# Designing a minibinder for an Aquificaceae Roadblock/LC7 domain-containing protein

Target sequence: MDMISYRLKEQELEEITKRLQEYKNSLLLDLVVLMDDGGRLVSFAPYVDSYKPIAQRVALVGAAVVGAVDQLEHVISSKKSMFFSGQEKNMYVHMLSHKFMLASVFNHKVPLGSVKLFKEKLSRELTTLLENALARGESRVVRFEDLAL

Starting binder sequence: DDEENIELLGKLFELVLEIQENKTDSLKEEFKRIARKVYIDAKKENTEISKIILAILEVLFKFYVSVVDN

All structures and outcomes here are predicted; none is measured.

## Design 1

Problem: With the swaps E48→L, I52→L and A55→G in binder helix 3, is predicted binding stronger or weaker?

Solution: Stronger, and all three carry forward. Binder positions 52 and 55 initially rest on target Q71. Now L52 meets target A68 and L72, L48 grazes L72, G55 sits lightly against the same helix, and binder I56 gains target A64. A closer hydrophobic fit may explain the joint gain.

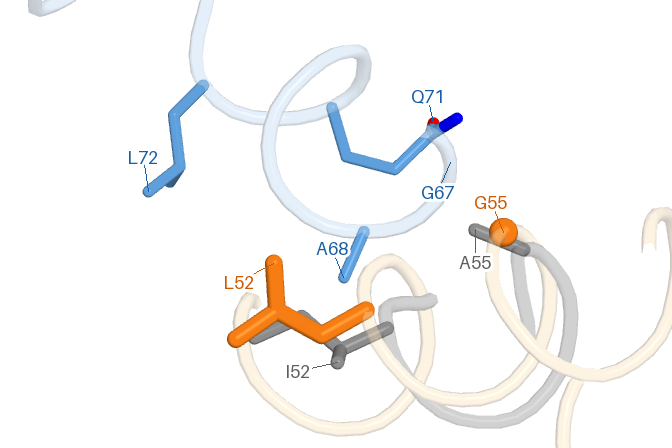
I52→L and A55→G beside target G67, A68, Q71 and L72, with old side chains gray, new ones orange and target residues blue. The close-ups each come from a single predicted structure, whose polar contacts are dashed; the text follows the consensus of the predictions, so the two can differ.

## Design 2

Problem: Where does E58→D, in helix 3, land relative to the best design so far?

Solution: On par in predicted binding, so it is not kept. The shorter acid retains target M1 and loses F144, a contact that seems dispensable here.

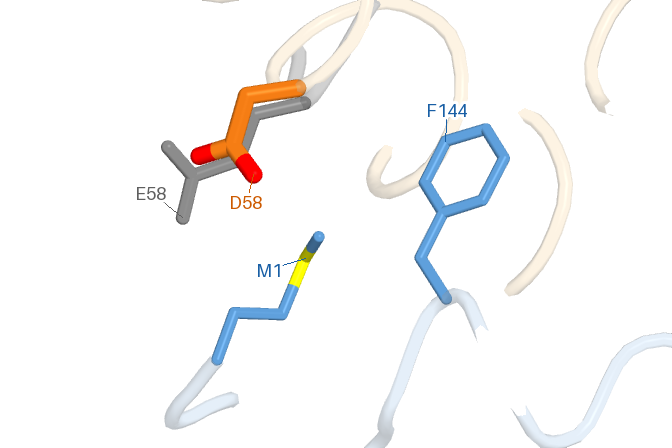
E58→D beside target M1 and F144.

## Design 3

Problem: How should K32→H (helix 2) with I56→L (helix 3) rank?

Solution: Below the best design so far in predicted binding. Binder K32 lies against target L147, which histidine only brushes. L56 keeps isoleucine's partners, target A64 and A68. The looser contact or leucine's different shape could be responsible.

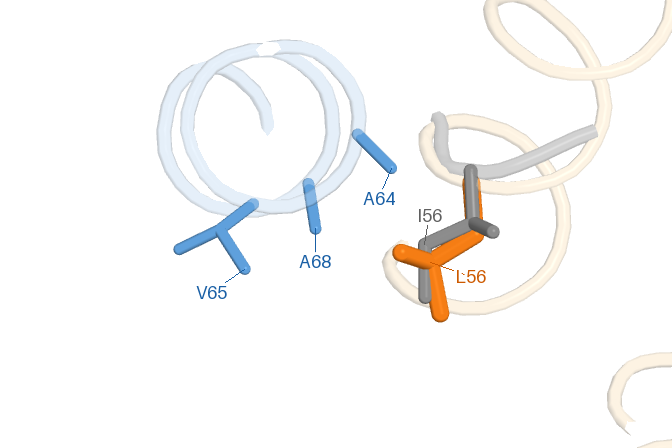
I56→L beside target A64, V65 and A68.

## Design 4

Problem: Classify E14→R (helix 1) with E58→K (helix 3): stronger, weaker or unchanged predicted binding?

Solution: Unchanged, and the pair is dropped. Binder position 14 gives up its salt bridge to target R57, while K58 keeps target M1 but loses F144. Either these losses matter little or the swaps offset each other.

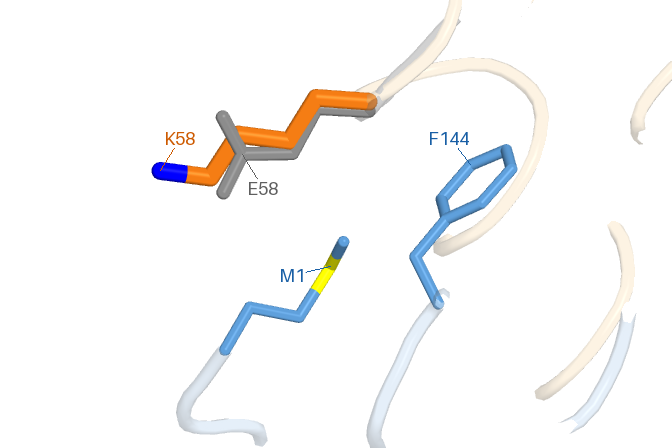
E58→K beside target M1 and F144.

## Design 5

Problem: Would you expect Q20→L (helix 1) with L52→H (helix 3) to strengthen or weaken binding?

Solution: The prediction is far weaker, with no reliable bound arrangement. Leucine cannot reproduce binder Q20's hydrogen bond to target Q56, and polar histidine may suit the greasy patch at target A68 and L72 poorly.

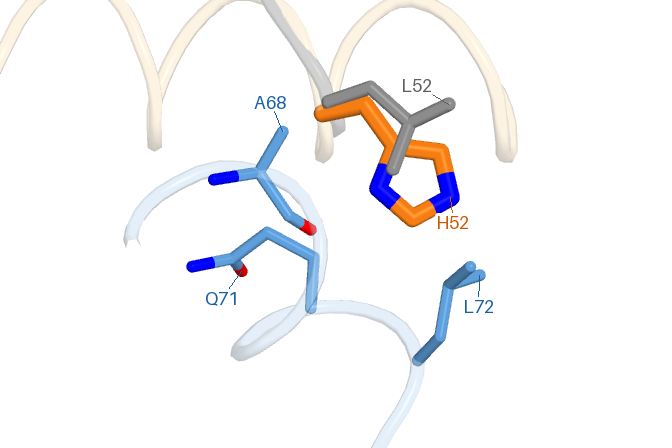
L52→H, overlaid on the earlier design's pose, beside target A68, Q71 and L72.

## Design 6

Problem: Where do L57→Q, F61→A and D69→K, all in helix 3, place the binder?

Solution: Below the best design so far in predicted binding. Binder F61 spans target M1, V142, R143, F144 and L147; alanine reaches only M1. Q57 puts a polar group against target F144, and K69 forfeits the salt bridge to target R140. Each could contribute.

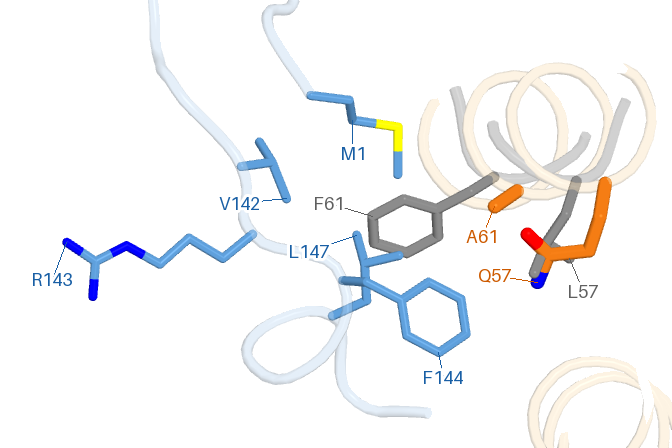
F61→A and L57→Q beside target M1, V142, R143, F144 and L147.

## Design 7

Problem: How should V16→I and L17→R (helix 1) with Y39→N (helix 2) rank?

Solution: Far lower in predicted binding. Binder I16 leans more firmly on target L60, but R17 abandons leucine's contacts with target R57 and L60. N39 retains target F144 without tyrosine's hydrogen bond to E145. Binder F13, E14 and Q20 also lose interactions, suggesting that arginine, charged like target R57, may unsettle helix 1.

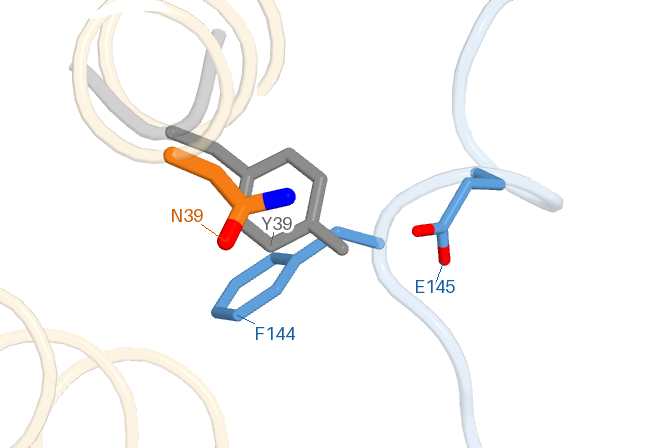
Y39→N beside target F144 and E145.

## Design 8

Problem: Classify I56→A with E58→K, both in helix 3: stronger, weaker or unchanged predicted binding?

Solution: Stronger, and both carry forward. Binder A56 keeps target A64 and releases A68, K58 keeps target M1 and releases F144, and binder L48 settles onto target L72. Less bulk at 56 may let the helices nest better, though neither swap is tested alone.

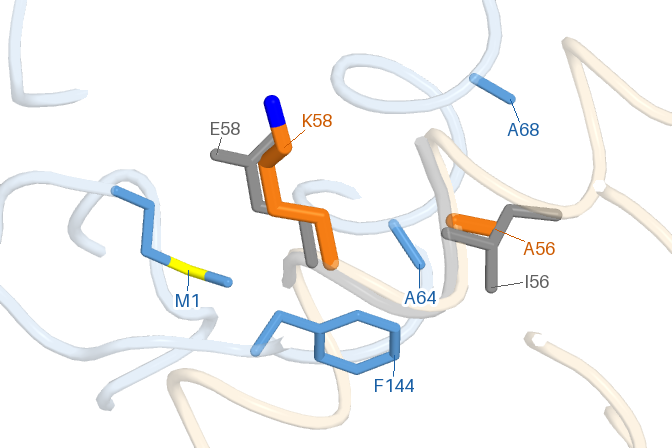
I56→A and E58→K beside target M1, A64, A68 and F144.

## Design 9

Problem: Would K51→L, in helix 3, make a stronger or weaker binder?

Solution: Neither; predicted binding is comparable, so lysine stays. Both side chains merely skim target Q71. New contacts from binder A35 and Y39 to target F144 and E145 bring no evident benefit.

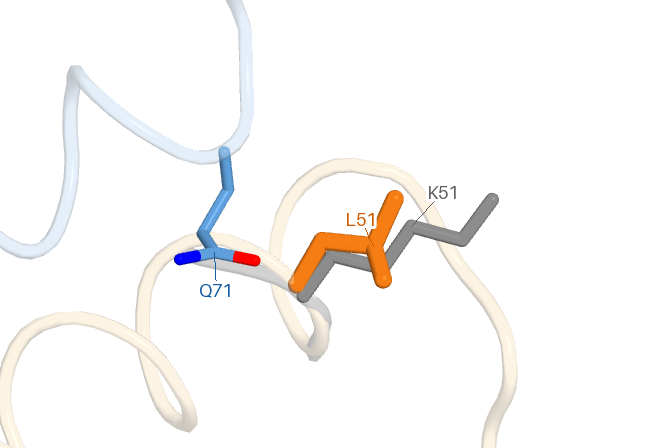
K51→L beside target Q71.

## Design 10

Problem: Where does F13→V, in helix 1, land relative to the best design so far?

Solution: Above it in predicted binding, and the swap carries forward. Phenylalanine touches target R57, L60 and V61; valine touches only V61. Meanwhile, binder L52 gains target Q71 and K58 gains target F144. Removing the ring may let the whole binder seat better.

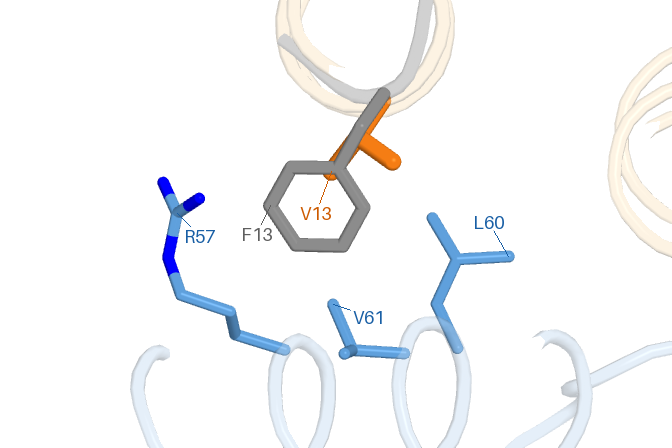
F13→V beside target R57, L60 and V61.

## Design 11

Problem: How should Q20→N (helix 1) with F63→Y (helix 3) rank?

Solution: Level with the best design so far in predicted binding, so neither is kept. The shorter N20 loses the hydrogen bond to target Q56. Binder Y63 also loses Q56 but keeps phenylalanine's other partners, target G38, G39, R40 and L60.

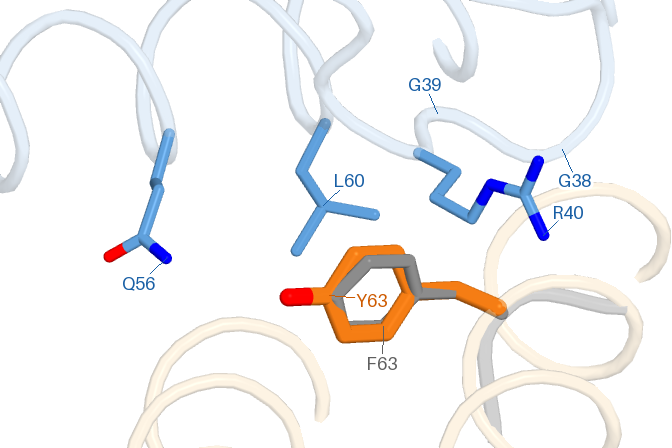
F63→Y beside target G38, G39, R40, Q56 and L60.

## Design 12

Problem: Classify D1→S (N-terminus), Q20→N (helix 1) and V65→I (helix 3) together: stronger, weaker or unchanged predicted binding?

Solution: Unchanged, and none is retained. Binder position 1 has no lasting target contact either way, and I65 meets target M3 and V142 as valine does. N20 again loses the hydrogen bond to target Q56, which therefore appears optional.

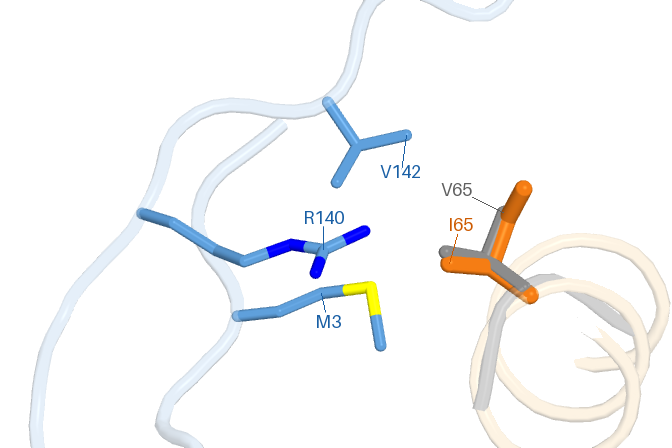
V65→I beside target M3, R140 and V142.

## Design 13

Problem: With V13→A (helix 1), R36→D (helix 2) and L57→P (helix 3), is predicted binding stronger or weaker?

Solution: Far weaker, and the binder's placement becomes uncertain. Proline probably distorts the helix where binder L57 meets target F144. Aspartate cannot donate R36's hydrogen bonds to the backbone of target L147 and L149, and alanine offers target V61 less surface than valine. Their shares cannot be separated.

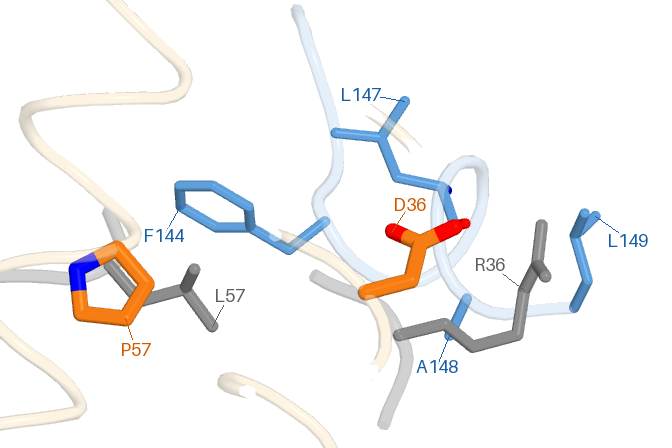
R36→D and L57→P beside target F144, L147, A148 and L149.

## Design 14

Problem: Where does R36→G (helix 2) with L57→F and F61→V (helix 3) land?

Solution: On par with the best design so far in predicted binding, and it is set aside. G36 loses arginine's backbone hydrogen bonds, and binder V61 keeps target M1 and F144 but loses V142 and L147. Binder F57 stays on target F144, now joined by binder A35. The larger ring at 57 may compensate for the losses.

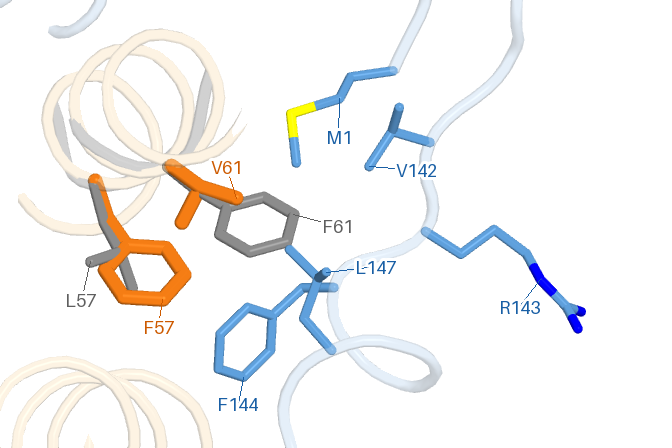
F61→V and L57→F beside target M1, V142, R143, F144 and L147.

## Design 15

Problem: How should F63→Y alone, in helix 3, rank?

Solution: Below the best design so far in predicted binding. Tyrosine holds target G39, R40 and L60 but loses G38 and Q56. Its hydroxyl may fit awkwardly against this loop. Design 11 keeps G38 and holds level, so the penalty seems to depend on context.

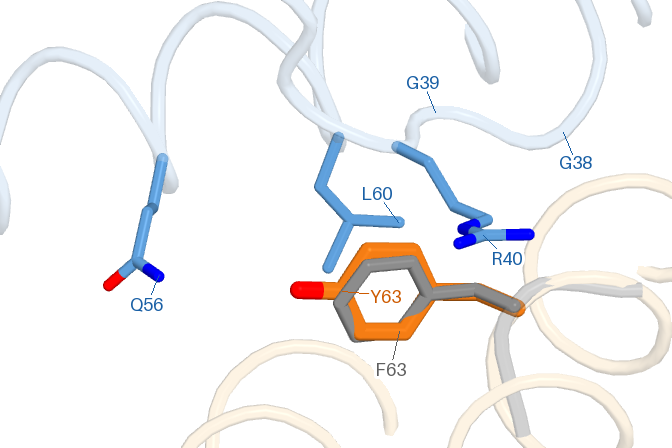
F63→Y beside target G38, G39, R40, Q56 and L60.

## Design 16

Problem: Classify E18→Q (helix 1) with F63→Y (helix 3): stronger, weaker or unchanged predicted binding?

Solution: Weaker. Binder position 18 makes no stable target contact before or after, while Y63 again loses target G38 and Q56. Given design 15, tyrosine is the likely cause.

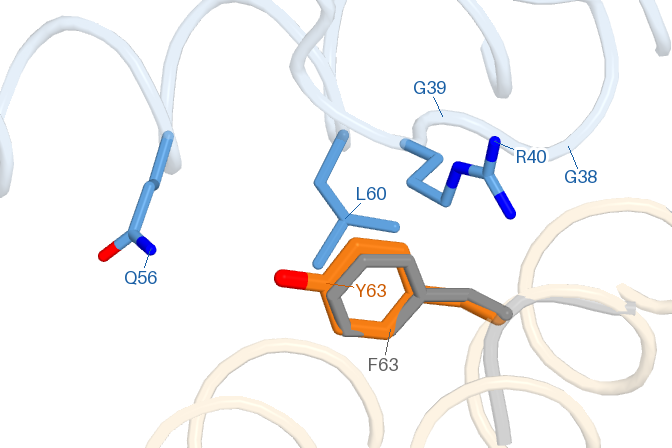
F63→Y near target G38, G39, R40, Q56 and L60.

## Design 17

Problem: Would K51→M with V65→T, both in helix 3, make a stronger or weaker binder?

Solution: Neither, by prediction, so the pair is dropped. Binder M51 gains a firmer contact with target Q71 as binder L52 loses its own. T65, shaped like valine, preserves contact with target M3 and V142.

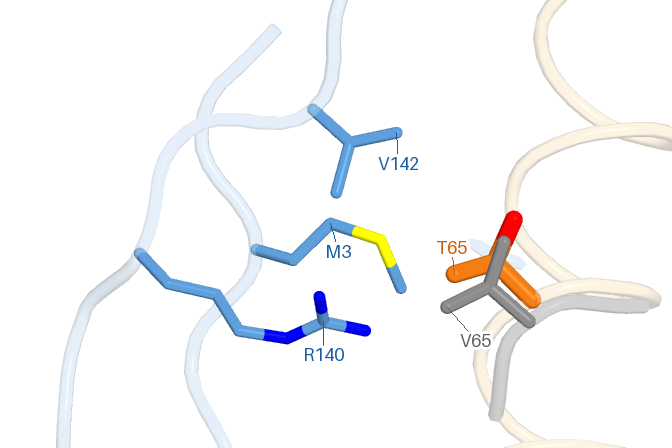
V65→T beside target M3, R140 and V142.

## Design 18

Problem: Where do F63→Y, Y64→F and V65→I, all in helix 3, place the binder?

Solution: Below the best design so far in predicted binding. Binder Y63 loses target G38 and Q56, and I65 keeps target M3 but loses V142. Position 64 stays clear of the target. Tyrosine at 63 could account for the decline by itself.

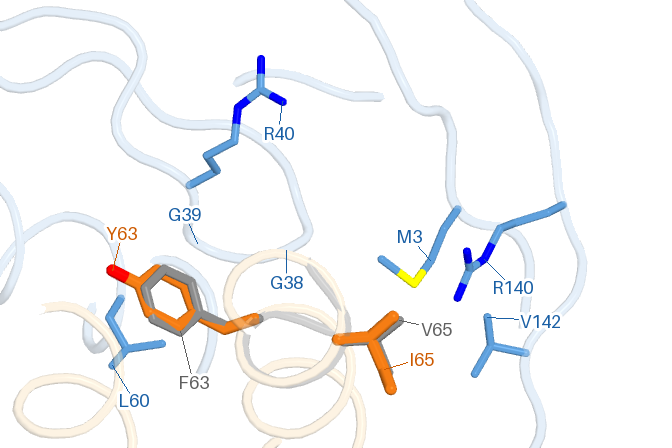
F63→Y and V65→I beside target M3, G38, G39, R40, L60, R140 and V142.

## The best design

Design 10 is the overall best, predicted to bind far better than the start. It carries F13→V, E48→L, I52→L, A55→G, I56→A and E58→K.

Final binder sequence: DDEENIELLGKLVELVLEIQENKTDSLKEEFKRIARKVYIDAKKENTLISKLILGALKVLFKFYVSVVDN

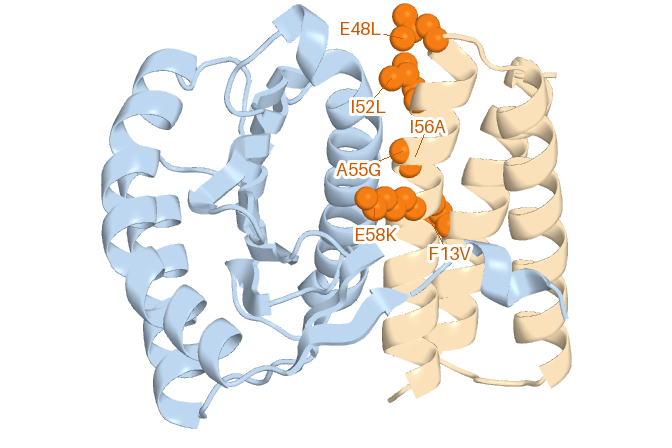
The final complex, with target pale blue, binder pale orange and side chains that differ from the start as orange spheres.

## What this target wants

The predictions favor a snug, largely hydrophobic fit led by binder helix 3. Along the target helix spanning L60 to L72, they favor valine over phenylalanine at binder position 13, leucine at 17 and 52, and small residues at 55 and 56, although only position 13 is tested alone. Binder V59 and L60, never varied, complete this face.

Hydrophobic side chains at binder 57 and 61, supported by Y39, cover the patch around target F144. Phenylalanine suits binder 63, against target G38 to R40, while 51 and 65 tolerate some variety.

Salt bridges join binder E14, K62 and D69 to target R57, D37 and R140, respectively. The K62 bridge is untested, and the E14 bridge and the hydrogen bonds from Q20 and R36 can each be lost in designs that hold level.

The predictions argue against tyrosine at binder 63 and, less certainly because these swaps come in groups, against arginine at 17, histidine at 52, proline in helix 3, and stripping hydrophobic bulk from 57 and 61 together.